The target is mitochondrial alpha-ketoglutarate-dependent dioxygenase alkB homolog 7.

Target sequence: MKGLLAALKRAHSLAVYICRSCHAQSIELSLKNHHELMVGSSRELLQKLGSQVEVRTGFITEEEEAALVQELEPGLKKKRYEFDHWDDAIHGYRETERLSWGPACEQILNRVRSVAFPEGSPLLGPVHILDLDKNGYIKPHVDSVKFCGSTIAGLSLLSDSIMRLVKEDHSQEWLDLLLSRRSLYIIRDQARYNYTHEILKDEDSFFNGRRVPRQRRISVICRNLPV

Starting nanobody, numbered sequentially along the chain: QVQLQESGGGLVQAGGSLRLSCAVSGSIDSILSMDWYRQAPGKQRELVASLKYNGRTKYADSVKGRFTITRDNAKNTVYLQMNSLKPEDTAVYYCHARLAPRTPDEPPEDYWGQGTQVTVSS

This is the structural model for those sequences.
């Protein structure tokens, strides 16, 4: 009779252990995907950041990429690439902003929003379109904390690229994200606030010692508002 | 669909400061940027400072480090803080808003204030 209470405690502990084991397995699968898409200064950093940095390969199809590019090209092609000092952080670029989209592109953006942002999170209305020339790049920076919230989510169109995050005042803490063509990246919380992010120029574009050629890259960037 | 009302211009001695204000009313959710332009007598209107919807700023080289553009979202007001003013800053200053087009095929819409005079005496 006295073993029944111990057996009940064991059954409860086993259920909690099974839940933690499923959680640990999910974390391990996430870290495995991070190894293929992320390289950090330490394994502890990758574990610490966890889901604060994500790269989802093949998030959009070739047809979806074509739809986005088709809608954006007329407006972008009218602009010249900026190579001078108009923006301190961005070189070899042209840009536009969109509030309204055709139905197909709106569905793609709604999928981005549903994955990246909590339900009910107030979103920054205009979507930022950044077209980098093949020789274009983005210097290390942190987005405005006054105007932009805790989450940045971007689609990578036309080219693979490397995003580098470096912890402010702790340059030994860094990670590289492999942003494959048609992938979605998401940067949240500490990774968004306490790390600079940059897009490497072609001559520096190496991931895990492997060359990642840079071509013209269009990013479609969604942000939420500060709380 | 927005209305812009500038204030804060005037006469100031070289080395002095002024803060220009631009009250914004109407459909602010579609604003892509708020900007300050200036036009000196006999010269073309030039961009002085730009504040994008996402907080990015741009400045003319002639004003970098001296001028600061900011926005108070609660008051729907955009400011230009002008420090270390020089006689060459003398101009009519215009508030400008660029709005997103309603459809992908339409151009952006531009709205202008009536301008406020800034005069910097030596």
């Amino acid at each position: 009779m006295k073993g029944l209470l111990a057996a009940l405690k064991r059954a409860h502990s086993l259920a909690v252990y099974i839940c933690r084991s499923c959680h640990a397995q999910s974390i391990e699968l996430s870290l495995k995907n991070h190894h293929e898409l992320m390289v950090g200064s330490s394994r502890e950093l990758l574990q610490k950041l966890g889901s604060q940095v994500e790269v989802r390969t093949g998030f959009i199809t070739e047809e979806e990429e074509a739809a986005l590019v088709q809608e954006l090209e007329p407006g972008l092609k009218k602009k010249r690439y900026e190579f001078d000092h108009w923006d301190d952080a961005i070189h070899g670029y042209r840009e536009t902003e969109r509030l309204s989209w055709g139905p197909a592109c709106e569905q793609i953006l709604n999928r981005v929003r549903s994955v990246a942002f909590p339900e009910g999170s107030p979103l920054l209305g205009p979507v930022h379109i950044l077209d980098l020339d093949k020789n274009g790049y983005i210097k290390p920076h942190v987005d405005s904390v006054k105007f932009c919230g805790s989450t940045i989510a971007g689609l990578s169109l036309l080219s693979d690229s490397i995003m580098r995050l470096v912890k402010e005042d702790h340059s030994q803490e860094w990670l590289d994200l492999l942003l494959s063509r048609r992938s979605l990246y998401i940067i949240r919380d500490q990774a968004r606030y306490n790390y600079t992010h940059e897009i490497l120029k072609d001559e520096d574009s190496f991931f895990n010692g492997r060359r990642v050629p840079r071509q013209r890259r269009i990013s479609v960037i969604c942000r939420n508002l500060p709380v | 669909q927005v209305q812009l009302q500038e204030s804060g211009g005037g006469l100031v001695q070289a080395g002095g400061s002024l803060r220009l204000s631009c009250a914004v009313s109407g459909s602010i959710d579609s604003i892509l940027s708020m900007d300050w332009y200036r036009q000196a007598p006999g010269k073309q209107r030039e961009l002085v400072a730009s504040l994008k919807y996402n907080g990015r700023t741009k400045y003319a080289d002639s004003v970098k480090g001296r001028f600061t553009i900011t926005r108070d979202n609660a008051k729907n007001t955009v400011y230009l803080q002008m420090n270390s003013l020089k006689p060459e800053d003398t101009a009519v200053y215009y508030c400008h808003a660029r709005l997103a087009p309603r459809t992908p095929d339409e151009p952006p819409e531009d709205y202008w204030g009536q301008g406020t005079q800034v005069t910097v005496s030596s």

All structures here are computed, and the effect of each change is inferred from the predicted interface rather than measured.

## Design 1: position 30

What happens when the binder's CDR1 loop changes from S to R at position 30?

Result: The change is predicted to be strongly deleterious. S30 only grazes target L99, and with R30 the binder can no longer be placed with confidence, so there are no reliable contacts to explain the loss. The starting sequence remains the working design.

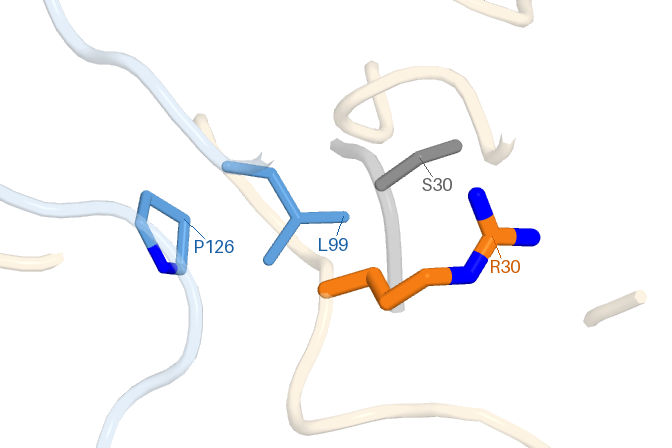
S to R at position 30, with the old side chain in gray, the new one in orange, and target L99 and P126 in blue. Throughout, dashed lines are the polar contacts of just the one model drawn; a bond that most other predictions lack is treated as absent in the text.

## Design 2: position 100

How does A to D at position 100, in CDR3, fare?

Result: It scores about level with the working design and is not kept. Like alanine, the aspartate rests against target L99, and it adds a hydrogen bond to that residue's backbone. Meanwhile binder K52 loses its salt bridge to target E95, which may cancel the gain.

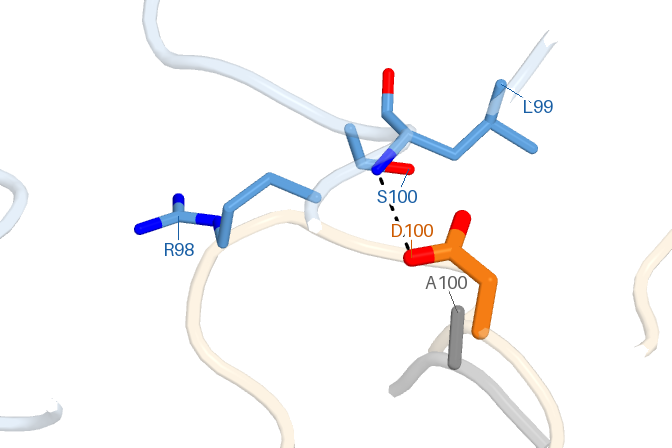
A to D at position 100, with target R98, L99 and S100.

## Design 3: position 59

What follows from Y to S at position 59, in CDR2?

Result: This design scores far below the working design and is dropped. Y59 has only marginal contact with target W86, yet the serine version has no dependable binding pose. The ring may support the nanobody's own structure, though the contacts do not establish this.

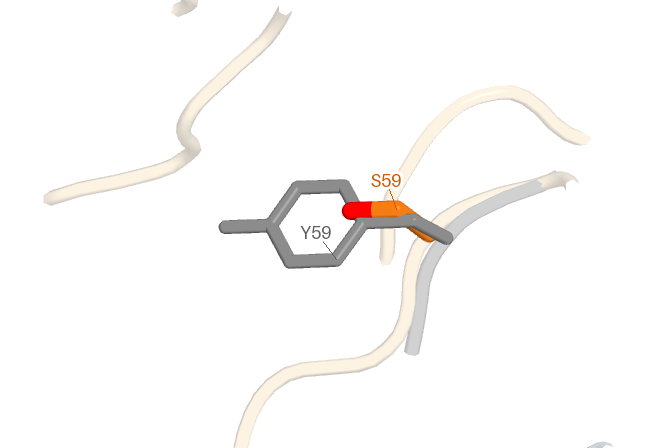
Y to S at position 59, laid onto the earlier design's pose, with no target residue near enough to draw.

## Design 4: position 55

What does G to Q at position 55, also in CDR2, do?

Result: The prediction is strongly deleterious, so G55 stays. The glycine lightly brushes target S144 and F147, and with glutamine the docking becomes uncertain. There may be little room for a side chain, or the loop may need a backbone shape that glycine adopts easily.

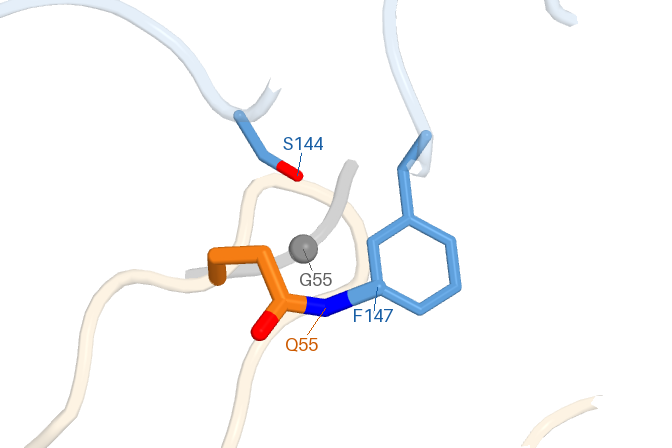
G to Q at position 55, with target S144 and F147.

## Design 5: position 51

How does the binder respond to L to K at position 51, in CDR2?

Result: It scores below the working design, and leucine is retained. L51 lies against target F147, whereas the lysine version finds no reliable placement. A charge is plausibly a poor replacement in this nonpolar contact.

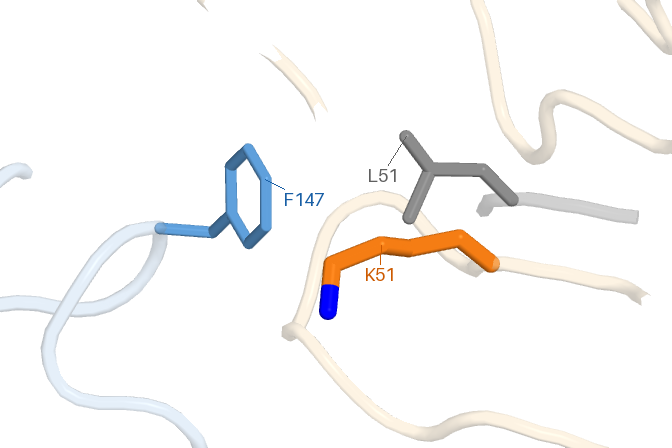
L to K at position 51, with target F147.

## Design 6: position 32

What is the effect of L to Y at position 32, in CDR1?

Result: The change is predicted to be strongly deleterious and is discarded. L32 fits against target E97 and P126, while tyrosine leaves the pose in doubt. Its larger, rigid ring may not suit that space.

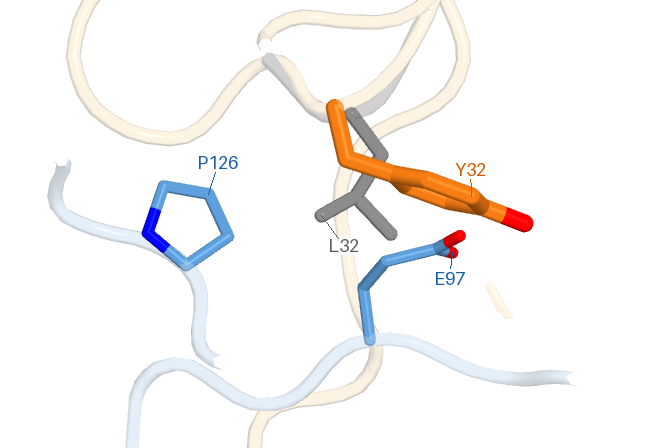
L to Y at position 32, laid onto the earlier design's pose, with target E97 and P126.

## Design 7: position 107

What happens with P to D at position 107, in CDR3?

Result: The change is predicted to be strongly beneficial, and D107 enters the working design. Proline makes no consistent contact with the target, but aspartate forms a salt bridge with K78 on a target helix. The new charge pair is a likely contributor, and removing proline may also let the loop settle differently.

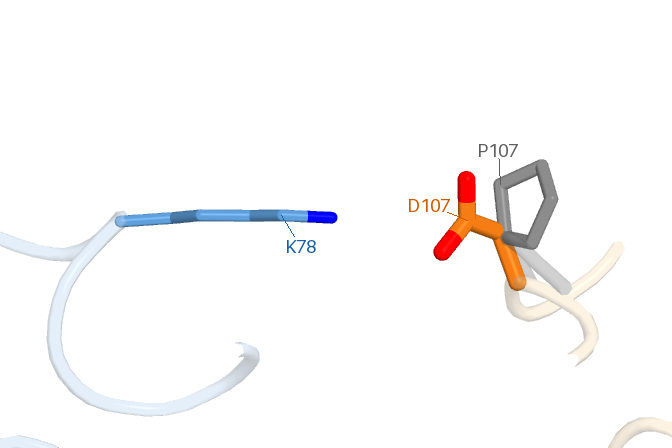
P to D at position 107, with target K78.

## Design 8: position 105

How does D to G at position 105, nearby in CDR3, compare?

Result: It is predicted to be neutral and is not carried forward. D105 has no lasting target partner, and glycine only skims target R98. Elsewhere, binder L51 gains packing against target F147 while binder K64 loses a salt bridge to target D88. The acid at position 105 appears dispensable.

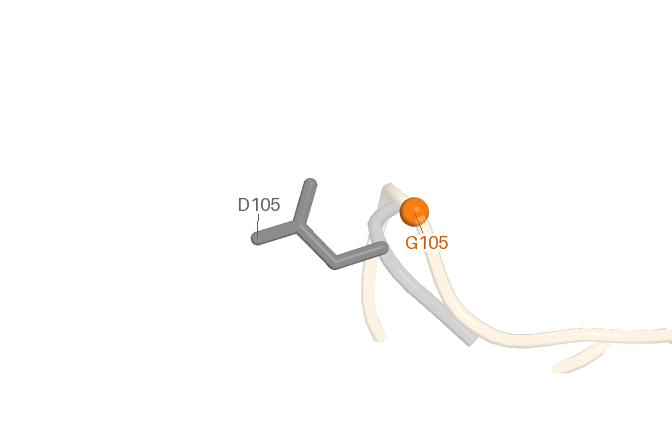
D to G at position 105, with no target residue near enough to draw.

## Design 9: position 32

With D107 in place, what does L to Y at position 32 do?

Result: It again scores far below the working design, so L32 stays. Tyrosine keeps leucine's contact with target E97 but loses target P126. The salt bridges from binder K52 to target E97 and binder K58 to target E95 also disappear, as does the hydrogen bond from binder K64 to the backbone of target H85. A poor local fit seems to disturb the wider interface.

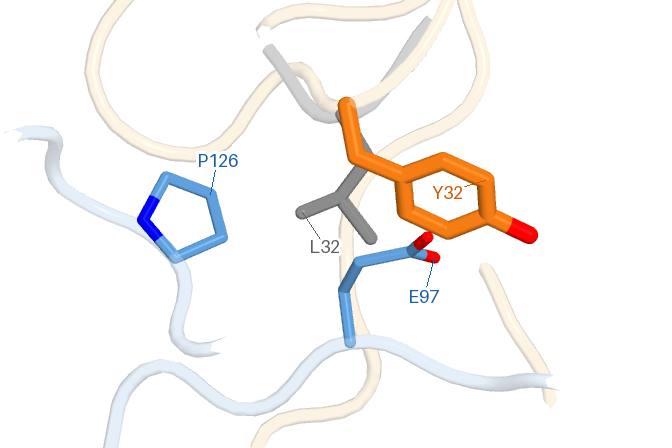
L to Y at position 32, with target E97 and P126.

## Design 10: position 30

How does S to R at position 30 fare alongside D107?

Result: This time the prediction is neutral, and serine is retained. Arginine settles against target L99, which serine hardly reaches. Binder L51 gains packing with target F147, and binder K64 loses its hydrogen bond to the backbone of target H85. The contrast with design 1 shows that a change's predicted cost can depend on the rest of the sequence.

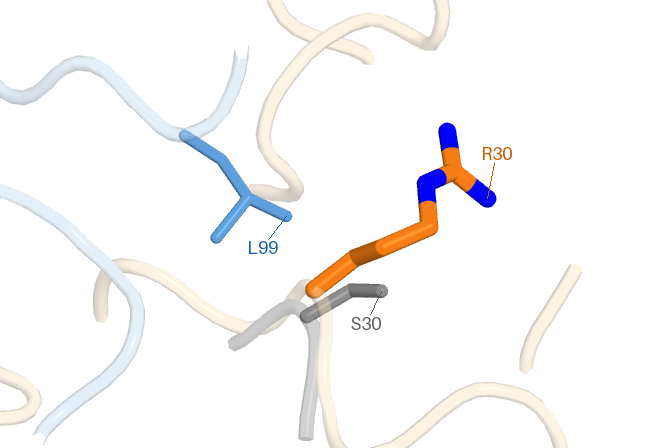
S to R at position 30, with target L99.

## Design 11: position 51

What comes of L to N at position 51, in CDR2?

Result: It scores about the same as the working design and is not adopted. Here L51 is only just in contact with target F147, and asparagine has no persistent target contact, so there may be little to lose. Lysine's earlier penalty could reflect its charge, its length or the different sequence around it.

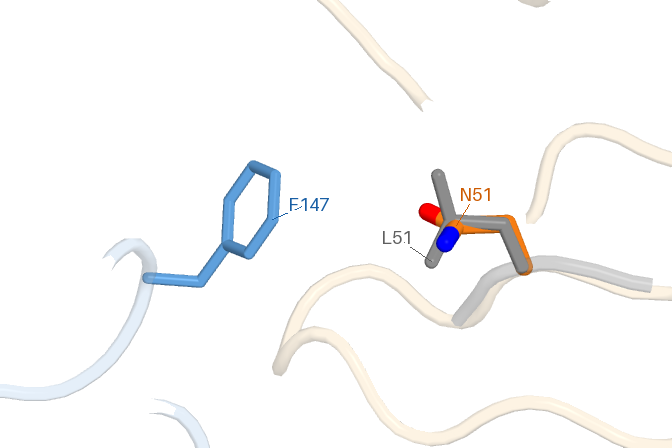
L to N at position 51, with target F147.

## Design 12: position 54

What is the effect of N to I at position 54, in CDR2?

Result: This design scores above the working design and replaces it. Asparagine sits loosely among target L124, H128, S144, F147, C148 and R223. Isoleucine presses against C148 and R223, suggesting that its branched, nonpolar side chain fills the site better.

Other shifts may also matter. Binder L51 gains packing with target F147, and salt bridges form from binder K64 to target D87 and from binder R98 to target E97. Binder L47 and K58 lose their packing against target W86, and binder R56 loses its salt bridge to target D87.

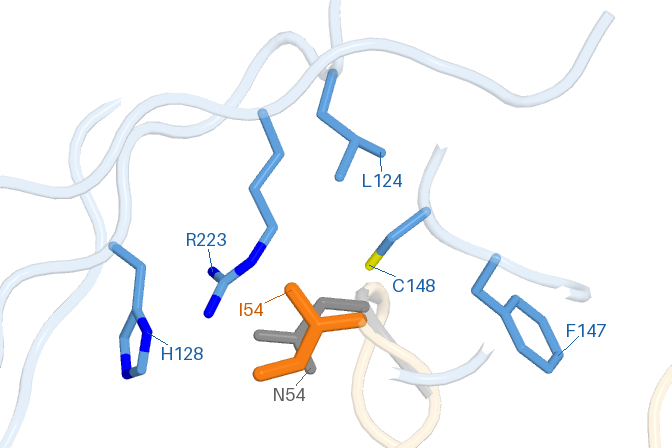
N to I at position 54, with target L124, H128, F147, C148 and R223.

## Design 13: position 53

What does Y to E at position 53, next door in CDR2, do?

Result: It is predicted to be strongly deleterious, and Y53 stays. Tyrosine lies against target E97, L124 and P126 and hydrogen bonds to the backbone of P126 and H128. Glutamate keeps only the packing with L124 and P126. Binder L51 also loses its packing with target F147, although binder R56 gains contact with target I90. The lost hydrogen bonds and a negative charge near target E97 probably both hurt.

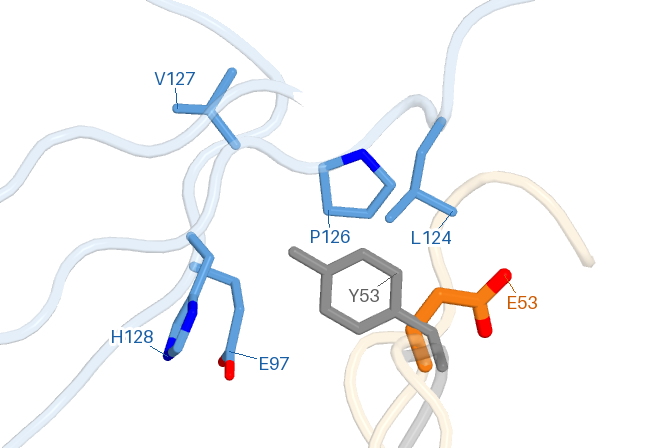
Y to E at position 53, with target E97, L124, P126, V127 and H128.

## Design 14: position 54

How does I to D at position 54 compare?

Result: The change is predicted to be neutral, so isoleucine remains. Aspartate gives up target C148 but stays against target R223 and forms a salt bridge with it. Binder Y53 gains a hydrogen bond to R223, while the links from binder K58 to target Y93 and binder R98 to target E97 are lost. Charge pairing seems able to stand in for nonpolar packing here.

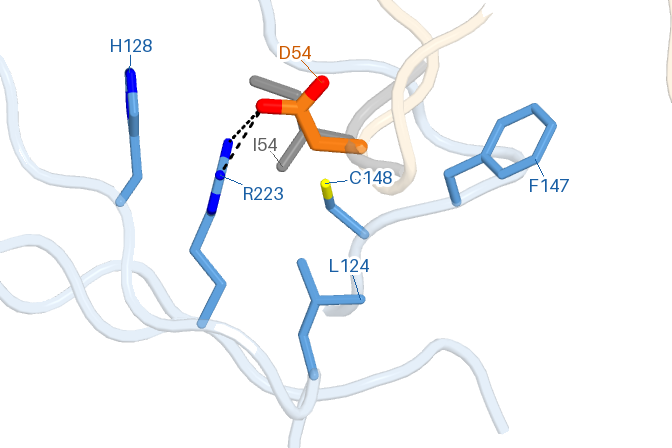
I to D at position 54, with target L124, H128, F147, C148 and R223.

## Design 15: position 56

What follows from R to W at position 56, in CDR2?

Result: It scores roughly level with the working design and is not kept. Tryptophan trades arginine's salt bridge to target E95 for packing against target W86, I90 and H128. Binder S50 and K52 also come against W86, and binder I54 against H128. However, binder K58 loses its hydrogen bond to target Y93, and binder K64 its salt bridge to target D87. The added packing appears to balance the lost polar contacts.

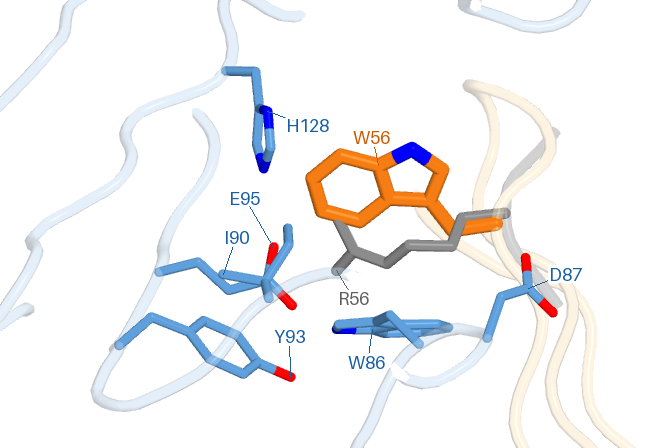
R to W at position 56, with target W86, D87, I90, Y93, E95 and H128.

## The final design

The best design overall is design 12, which scores far above the start and has a confidently predicted interface. It carries P to D at position 107 and N to I at position 54.

Final sequence: QVQLQESGGGLVQAGGSLRLSCAVSGSIDSILSMDWYRQAPGKQRELVASLKYIGRTKYADSVKGRFTITRDNAKNTVYLQMNSLKPEDTAVYYCHARLAPRTPDEDPEDYWGQGTQVTVSS

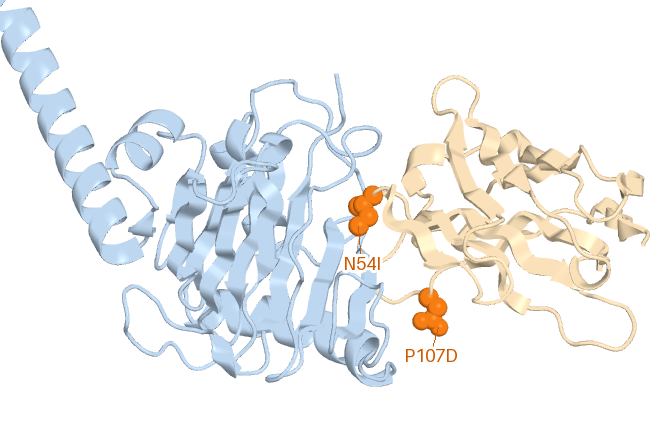
The final complex, with the target in pale blue, the binder in pale orange, and the changed side chains D107 and I54 as orange spheres.

The predictions favor an interface centered on CDR2. Binder Y53 supplies a ring and hydrogen bonds around target P126 and H128, with L32 of CDR1 fitting alongside. Position 54 does best with a side chain that engages target R223, whether nonpolar or acidic. The binder's basic K52, R56, K64 and R98 meet the target's acidic D87, E95 and E97, although tryptophan is tolerated at position 56. Binder L51 and R71 cover target F147.

In CDR3, binder A100, R102 and P104 lie along target L99 to W101. Aspartate is strongly favored over proline at position 107, though its salt bridge to target K78 is not among the final model's steady contacts.

The predictions argue against tyrosine at binder position 32 and glutamate at 53. Glutamine at 55, serine at 59 and lysine at 51 are also disfavored, but were tried only in the starting sequence, and arginine at 30 shows that such penalties can fade as the design changes.